Engineer: The target is the flagellar assembly factor FliW from Bacillaceae: MIIHTKFEETIEVDEKDIIHFEQGLPGFEDEKNFVLIPMEGTPFSTLQSVSTRELAFFTTNPFLFFKEYDFEIIKSVQEYLRIKDVSDVMIQVILTIHEPLEKSTANLQAPLVINYKENLAKQVVLLDTTYGTRHELNESNLMGQEG

The starting antibody Fv is: VH: EVQLVESGGGLVQPGGSLRLSCAASGFTFSSYAMNWVRQAPGKGLEWVGEIRVEFQSYTTHYAESVKGRFTISRDDSKNSLYLQMNSLKTEDTAVYYCAREKYSVFDPMTPSQRENPWGQGTTVTVSS VL: DIVMTQTPLSLSVTPGQPASISCKSSQSFAFRVSNLFINWVLQKPGQSPQRLIYELSKRDSGVPDRFSGSGSGTDFTLKISRVEAEDVGVYYCMQTWKGWTFGQGTKLEIK

Computed backbone of the complex, before any changes:
């Protein structure tokens, strides 16, 4: 399957690698199919809409930058995504890219929870959390001094 | 083939210092966080600390038992990890292993599945 | 600090029989993403440690399918469906979420 991307002209993807967001994303509820494309040589990826070339998000694995990042996957999300074991889950967070790159921010309040075995995903807005939408990637250095 | 080889172990008196090295090959060393783990004679495994990559400003974390005495550093141009041990105590006697983090920071979605990320160990004996 | 407590500390098994090793954490991992940082490590006699299980239940490369990891909350289990002579060694559970901490180890021997 060939798709048009925001950052490259076209890529070929296997249909089994398409991630289904049944309710879309907040603000983009009609966009249901995405592919996660690693940006080679960086810790980042793009979440590219299959149907809308101009719609893509920068993402990363938050545990690379925020080692103590944690949240409960509540039962309704477990059932919605058909999660049987937490090991079925992959976590990504949407970035806002800034210059220099370490000033870029991550939305830790609304992770992308992906069941990679079922290719189902949801952007989950965490309730009653101290996490915000603009955590700088360089904030990860706060943990290096405590051990 | 992924390889981690520790060196620099030996006999040292309490209060002394020692520097361990870990030579890495077979993978892109600069892309991985690195750890030190130790094992006292007849005892289990104990984490010593970690060092992250350049993108993360080489931040370090340490177990409480070694904070302020041990310093982890790395030289990506030499594919080398280091452990500087100061103010050594008899309880620091152990085999010291270097260990690679599972995931590359540049490909966190495709974890390495083929390699044992632990070295062979180097022995440190702290004794009067 | 997160403490990992293993039981039993030693285990003697007839070849071909199952074995089960329990690990309890001092902090609950419930159905939280921090469960992804639960691992199991084997140290065979005279060898350096080798990883068996990562991300709670995923087998590392070359690990036979008779090994399985599971658990949630504070309770984690490593099972060996049919113990073989090559399985002797000390098994450690570990967490890598807040630093690394290991259980005390479980020595597996063949009866």
């Amino acid at each position: 399957m060939i798709i048009h991307t925001k950052f490259e002209e076209t890529i070929e993807v296997d249909e089994k690698d398409i991630i289904h967001f049944e309710q879309g994303l907040p603000g983009f509820e009609d966009e249901k199919n995405f592919v996660l494309i690693p940006m080679e040589g960086t810790p980042f990826s793009t979440l590219q809409s299959v149907s809308t070339r101009e719609l893509a998000f920068f993402t990363t694995n938050p545990f690379l930058f925020f080692k103590e990042y944690d949240f409960e996957i509540i039962k309704s999300v477990q059932e919605y995504l058909r999660i049987k074991d937490v090991s079925d889950v992959m976590i990504q967070v949407i970035l806002t890219i800034h210059e220099p790159l370490e000033k870029s921010t991550a939305n830790l309040q609304a992770p992308l929870v992906i069941n990679y075995k079922e290719n189902l995903a949801k952007q989950v807005v965490l309730l009653d959390t101290t996490y915000g939408t603009r955590h700088e990637l360089n904030e990860s250095n706060l943990m290096g001094q405590e051990g | 083939e992924v390889q981690l080889v520790e060196s620099g172990g030996g006999l040292v008196q309490p209060g002394g210092s020692l520097r361990l090295s870990c030579a890495a090959s077979g993978f892109t060393f600069s892309s991985y966080a690195m750890n030190w783990v130790r094992q006292a004679p007849g005892k289990g495994l104990e984490w010593v600390g970690e060092i992250r990559v350049e993108f993360q400003s080489y931040t370090t974390h340490y177990a409480e038992s070694v904070k302020g005495r041990f310093t982890i550093s790395r030289d990506d141009s030499k594919n080398s990890l280091y452990l500087q041990m100061n103010s050594l105590k008899t309880e620091d006697t152990a085999v010291y292993y270097c260990a690679r983090e599972k995931y590359s920071v540049f490909d966190p979605m495709t974890p390495s599945q083929r390699e044992n990320p632990w070295g062979q160990g180097t022995t440190v004996t702290v004794s009067s | 600090d997160i403490v990992m407590t293993q039981t039993p500390l030693s285990l003697s098994v007839t070849p071909g029989q199952p074995a089960s090793i329990s690990c309890k954490s001092s902090q609950s991992f419930a159905f939280r993403v921090s469960n992804l940082f639960i691992n199991w490590v084997l140290q065979k006699p005279g060898q350096s440690p080798q990883r068996l299980i990562y991300e709670l239940s995923k087998r590392d490369s070359g690990v036979p399918d008779r090994f399985s990891g599971s658990g949630s909350g504070t309770d984690f289990t490593l099972k060996i469906s049919r113990v073989e002579a090559e399985d002797v060694g000390v098994y450690y559970c570990m967490q890598t979420w807040k630093g690394w901490t290991f259980g005390q180890g479980t020595k597996l021997e063949i009866k």

All structures and outcomes here come from computation, not from laboratory measurement.

The first round pairs H:S57Y with L:F31Q, where H: and L: mark the heavy and light chains, each numbered sequentially, and target residues have no prefix. What happens?

Analyst: The pair is predicted to be neutral, so the starting design remains the template, the best so far. In CDR-L1, glutamine keeps the backbone hydrogen bond to I73 but loses phenylalanine's packing against I73, Q78, I83, D85 and V86. In CDR-H2, serine only grazes N141, whereas tyrosine rests against E102. The loss and gain may offset each other.

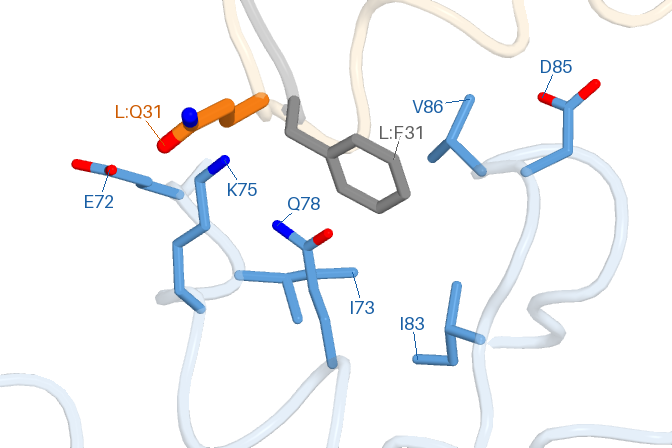
L:F31Q near I73, Q78, I83 and V86, with the old side chain gray, the new one orange and target residues blue. Dashes in these pictures mark polar contacts in a single prediction; the discussion ignores those that don't recur across predictions.

Engineer: What about H:F55Q with H:F106W?

Analyst: They are predicted to weaken binding. In the template, H:F55 of CDR-H2 lies against P43 and F65, and H:F106 of CDR-H3 covers the G41 to P43 loop. The variant cannot be placed reliably, so lost hydrophobic contact and an oversized tryptophan are only possible explanations.

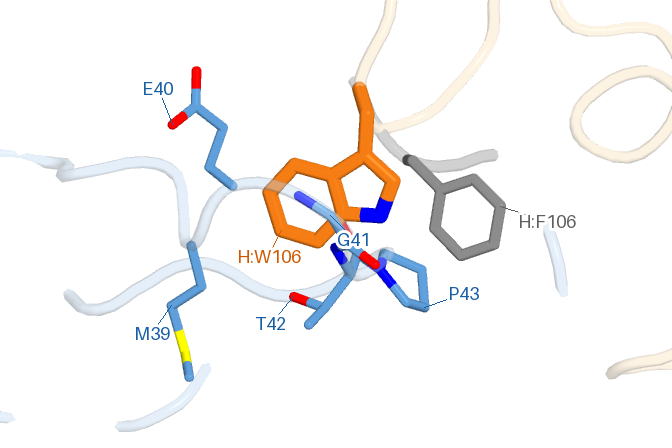
H:F106W beside G41, T42 and P43, with the variant overlaid on the template's pose.

Engineer: How do L:F31G and L:V33P fare?

Analyst: They are predicted to destabilize the complex greatly. L:V33, in CDR-L1, nestles among F63, D70, F71, I73 and I91 and pairs its backbone with that of F71. The variant has no dependable structure, but proline lacks an amide hydrogen and glycine removes the ring at L:31, so backbone pairing and packing could both suffer.

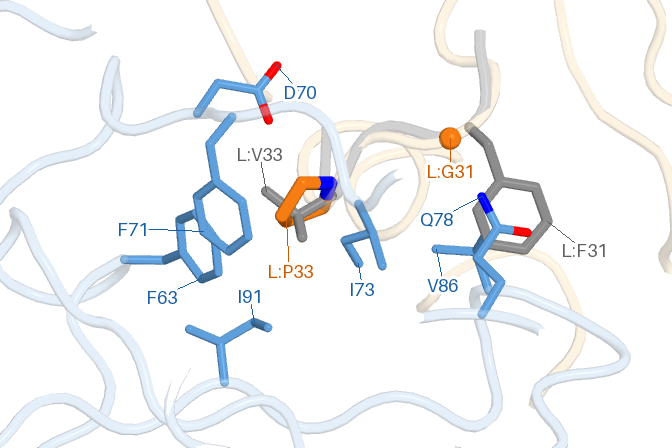
L:V33P and L:F31G with F63, F71, I73 and I91.

Engineer: And L:K58R alone?

Analyst: It is level with the template by the score and is not kept. Like lysine, arginine at this CDR-L2 position lies against S87 and Y116 and hydrogen-bonds to Y116, as expected of a similar long, basic side chain. H:R52 also gains a hydrogen bond to the L64 backbone, without evident benefit.

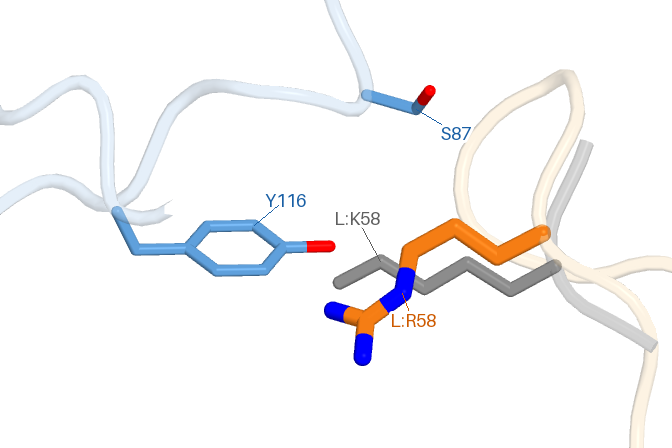
L:K58R beside S87 and Y116.

Engineer: This round combines L:F31G, L:V33P and L:N35A. What is the outcome?

Analyst: The set is predicted to be strongly deleterious. It repeats the earlier pair and also trims L:N35, which contacts V86 from CDR-L1. Again no clear binding mode emerges. The pair already does badly without the alanine, so this says little about L:N35A.

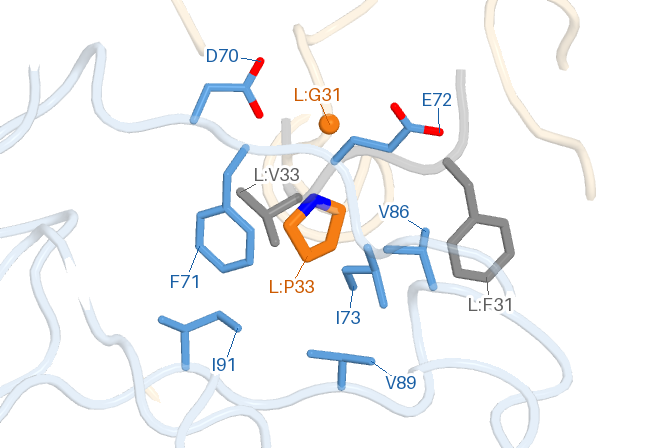
L:V33P and L:F31G near F71, I73 and V86, superimposed on the template's pose.

Engineer: What do H:M109V, L:F31L and L:R32Y do?

Analyst: That variant is inferior by the score. H:M109 in CDR-H3 normally touches the target's L36, P38 and M90, while L:R32 in CDR-L1 runs along D70, F71 and E72 and forms a salt bridge with D70. Tyrosine cannot supply that charge, a plausible cost, but the new contacts are uncertain and any of the replacements could contribute.

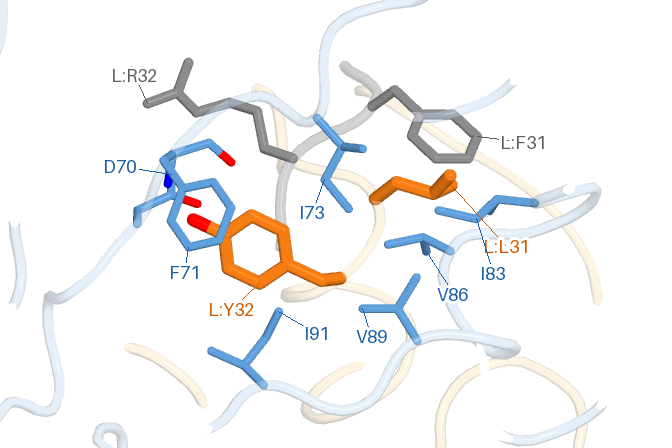
L:R32Y and L:F31L near D70, F71 and I73, overlaid on the template's pose.

Engineer: What about L:V33W, L:N35G and L:K98H?

Analyst: They are predicted to weaken binding sharply. The old residues contact the hydrophobic cluster around F71, then V86, and, from CDR-L3, E68. Where the new ones sit is unresolved. Tryptophan may be too large for valine's niche, and glycine may loosen the loop.

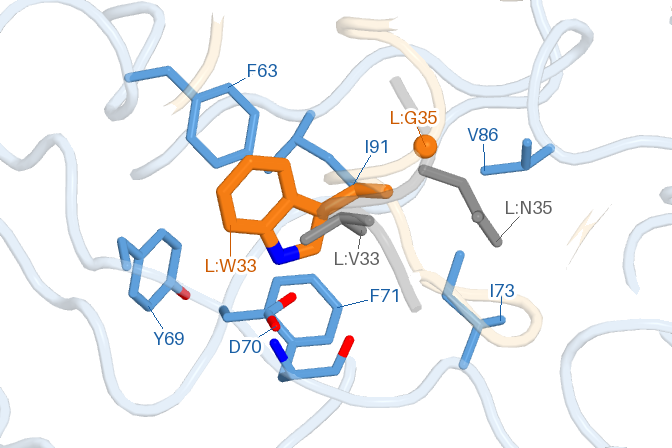
L:V33W and L:N35G among F63, F71, I73 and V86.

Engineer: And L:V33F with L:E55G?

Analyst: This is predicted to destabilize the complex severely. L:E55 in CDR-L2 only brushes S87, whereas L:V33 is closely surrounded. That points to crowding by phenylalanine, although the variant has no trustworthy placement and glycine could affect its own loop.

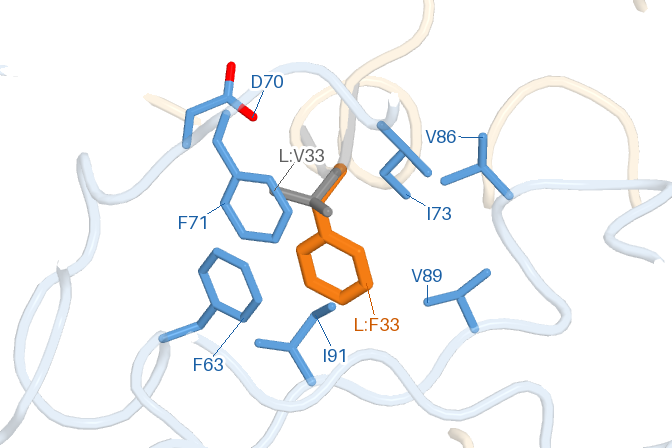
L:V33F with F63, F71, I73 and I91.

Engineer: How does H:P108A with L:F31R compare?

Analyst: It is predicted to be neutral, and the template stands. In CDR-H3, alanine retains proline's contact with L64 but not N61. Arginine at L:31 gives up packing on I73, I83, D85 and V86, keeps Q78 and the backbone bond to I73, and adds a salt bridge with E72. Elsewhere, H:M109 leaves M90 and L:R32 leaves E72. The new charge pair may compensate for the lost packing.

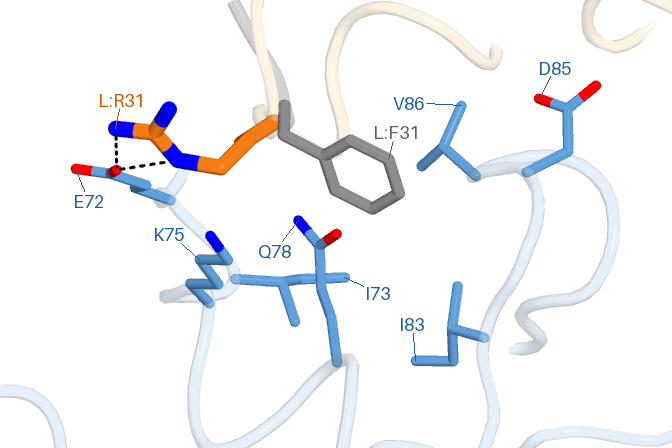
L:F31R near E72, I73 and Q78.

Engineer: What comes of H:S57L, H:T59Q and L:R32Y?

Analyst: Together they are predicted to be deleterious. In CDR-H2, H:T59 rests on N141 and H:S57 skims it; the variant's contacts cannot be assigned. Both rounds containing L:R32Y fall behind, which suggests that the D70 salt bridge matters, though neither isolates it.

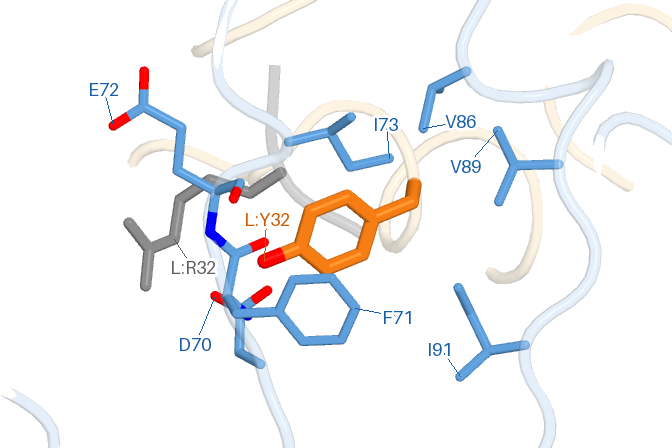
L:R32Y beside D70, F71 and E72, with the variant set onto the template's pose.

Engineer: And H:V105F alone?

Analyst: It is predicted to strengthen binding and becomes the template. Valine at this CDR-H3 position hardly reaches T42, P43 and L64. Phenylalanine packs against P43, L64 and F65, and H:P108 now meets P43 too. The larger ring appears to cover a hydrophobic patch that valine leaves underused.

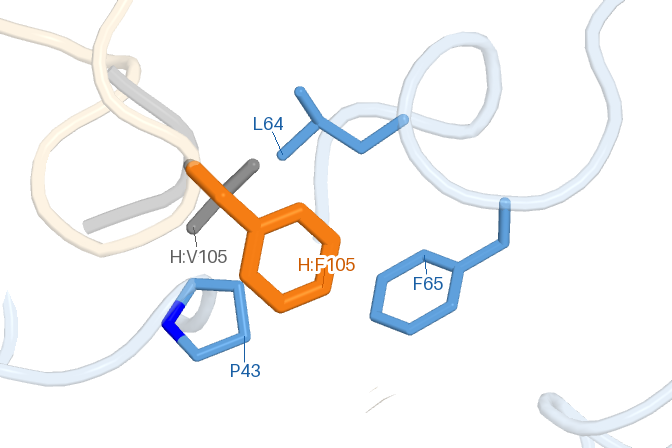
H:V105F with P43, L64 and F65.

Engineer: On that template, what do H:M109N and L:K58Q give?

Analyst: The pair is superior by the score, and both are carried forward. Asparagine keeps methionine's contact with the target's L36 and trades P38 and M90 for hydrogen bonds to S45 and Q92, so a small amide seems to suit this partly polar spot. Glutamine leaves Y116 and hydrogen-bonds to S87, while L:S57 loses its own bond there. H:Y103 gains contact with F63 and L:E55 with S87, and H:R52 no longer sits near the like-charged K67. Neither replacement can be credited separately.

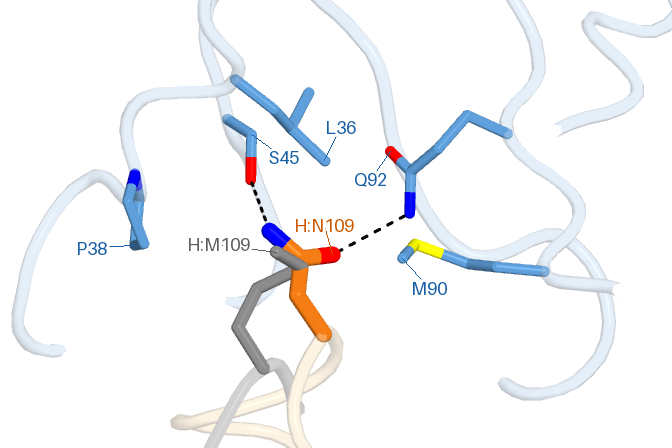
H:M109N among the target's L36, P38, S45, M90 and Q92.

Engineer: What about H:T59Y with L:L36F?

Analyst: They are predicted to be highly deleterious. Tyrosine packs on N141, which threonine now only grazes. In CDR-L1, leucine touches V86, and phenylalanine extends to F63, V89 and I91 as well. However, the recent H:Y103 and L:E55 contacts disappear, and H:R52 is again close to K67. The added bulk may shift the antibody unfavorably, even as local contact grows.

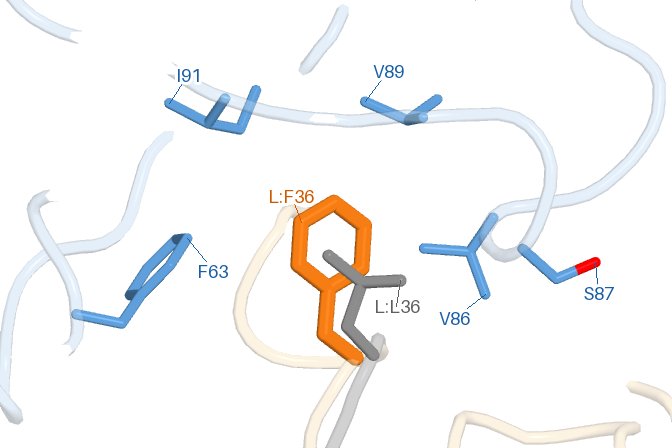
L:L36F with F63, V86, V89 and I91.

Engineer: How does H:P108A do by itself?

Analyst: It is predicted to leave binding about the same, so proline stays. Proline rests on P43, while alanine only skims P43, F44 and S45. That packing apparently contributes little.

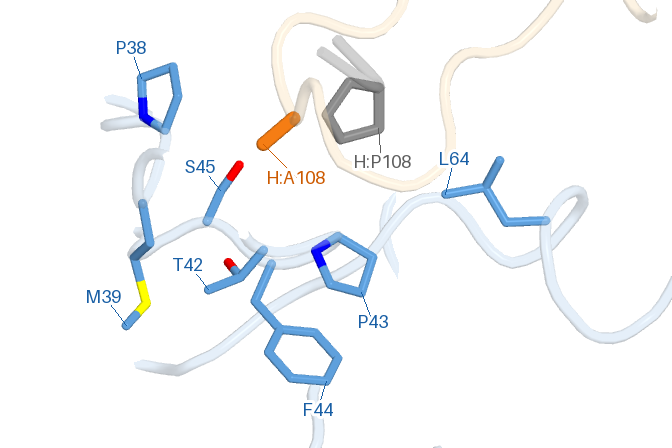
H:P108A near P43, F44 and S45.

Engineer: What happens with H:Q56L, H:P108A and L:N35A?

Analyst: They are predicted to stabilize the complex greatly, and all enter the template. In CDR-H2, glutamine's hydrogen bond to the L64 backbone and its contact with N141 give way to leucine packing on F65. H:R52 now bonds to that backbone, and L:S57 regains its bond to S87. The alanines shed packing on P43 and V86, respectively, while L:F31 loses packing on I73 and L:E55 on S87. Leucine may suit the hydrophobic F65 while arginine satisfies the backbone. Since H:P108A alone is neutral, the gain probably involves the other replacements, whose shares are unknown.

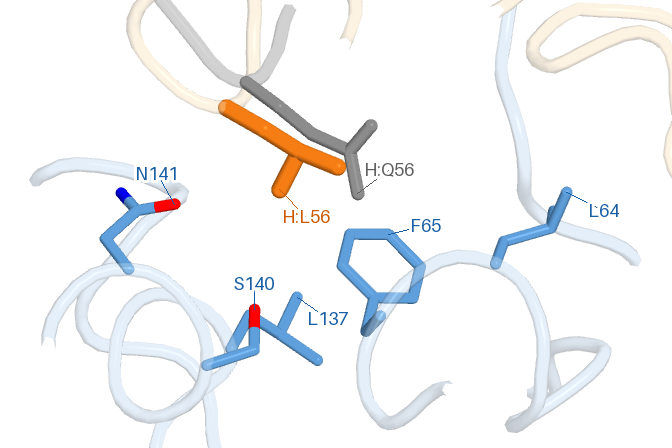
H:Q56L beside L64, F65 and N141.

Engineer: And H:L56N, L:F31L and L:V33P?

Analyst: The result is far inferior by the score. It replaces the leucine on F65, the ring against Q78, I83 and D85, and the valine paired with F71. No reliable arrangement is predicted. Every variant with proline at L:33 does very poorly, consistent with disrupted backbone pairing, though other replacements always accompany it.

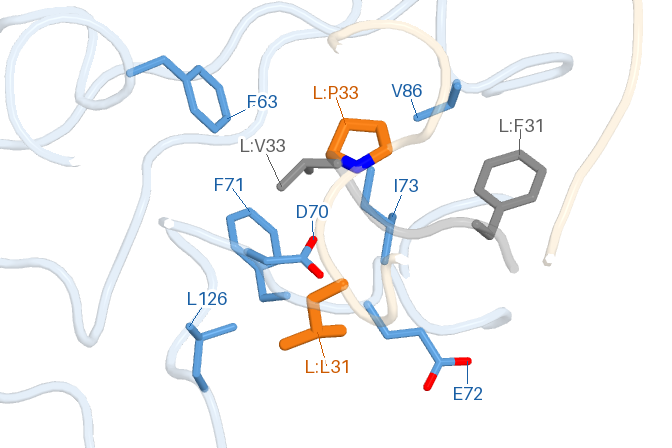
L:F31L and L:V33P near F63, F71 and I73, superimposed on the template's pose.

Engineer: What do H:F55K and L:L36W do?

Analyst: They are predicted to weaken binding greatly. H:F55 packs on F65 and L101, whereas lysine finds no lasting partner, and H:F106 loses P43. Tryptophan reaches beyond leucine's V86 contact to F63, V89, M90 and I91, and hydrogen-bonds to the V86 backbone. As with L:L36F, more contact here accompanies a poorer result. Excess bulk, the lost ring at H:55, or both may be responsible.

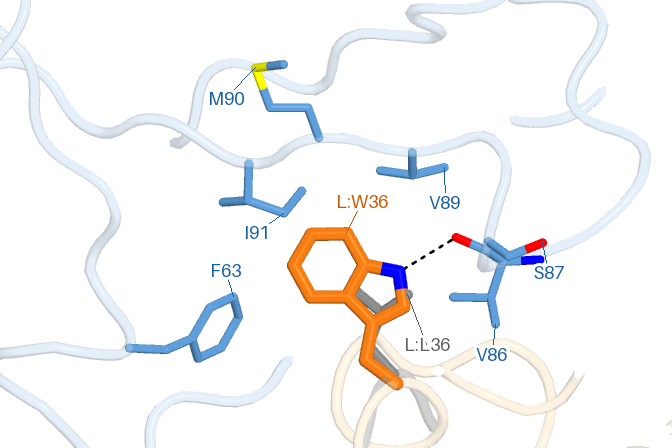
L:L36W among F63, V86, V89, M90 and I91.

Engineer: Which design ranks highest overall?

Analyst: The one carrying H:Q56L, H:V105F, H:P108A, H:M109N, L:N35A and L:K58Q. It is far superior to the start by the score, and its interface is predicted with confidence. Its sequence is: VH: EVQLVESGGGLVQPGGSLRLSCAASGFTFSSYAMNWVRQAPGKGLEWVGEIRVEFLSYTTHYAESVKGRFTISRDDSKNSLYLQMNSLKTEDTAVYYCAREKYSFFDANTPSQRENPWGQGTTVTVSS VL: DIVMTQTPLSLSVTPGQPASISCKSSQSFAFRVSALFINWVLQKPGQSPQRLIYELSQRDSGVPDRFSGSGSGTDFTLKISRVEAEDVGVYYCMQTWKGWTFGQGTKLEIK

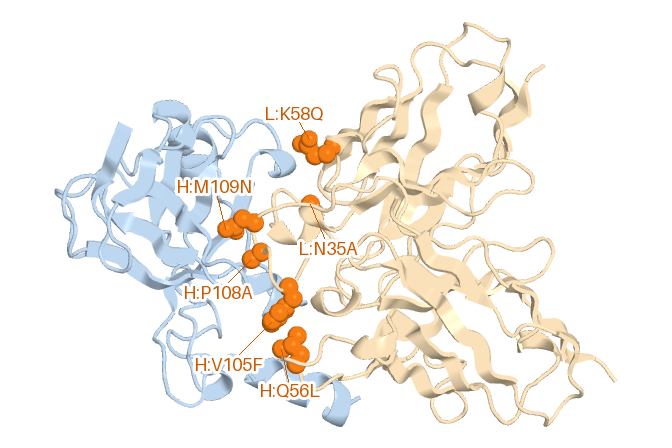
The whole final complex, with the target pale blue, the binder pale orange and side chains that differ from the start as orange spheres.

Engineer: What does this target want from a binder?

Analyst: The predictions favor a CDR-L1 that pairs its backbone with F71 and I73, with a compact hydrophobic valine at L:33 and with L:R32 and L:S34 engaging D70. L:31 seems more tolerant, since variants with glutamine or arginine keep the backbone bond and hold level.

On the heavy chain, they favor hydrophobic cover from G41 to P43 and over L64 and F65, supplied by H:F55, H:L56, H:F105 and H:F106. Phenylalanine at H:105 is the only gain shown in isolation. Around this patch, the best model uses polar partners: H:N109 for S45 and Q92, H:R52 for the L64 and F65 backbone, and H:E101 for K67. On the light chain, L:S57 and L:Q58 hydrogen-bond to S87.

The predictions disfavor variants with proline or aromatics at L:33, aromatics at L:36, tyrosine at L:32, or polar residues at H:55, although each warning rests on combined replacements. Extra bulk appears useful where a side chain falls short of a hydrophobic surface, and risky where the existing one already fits.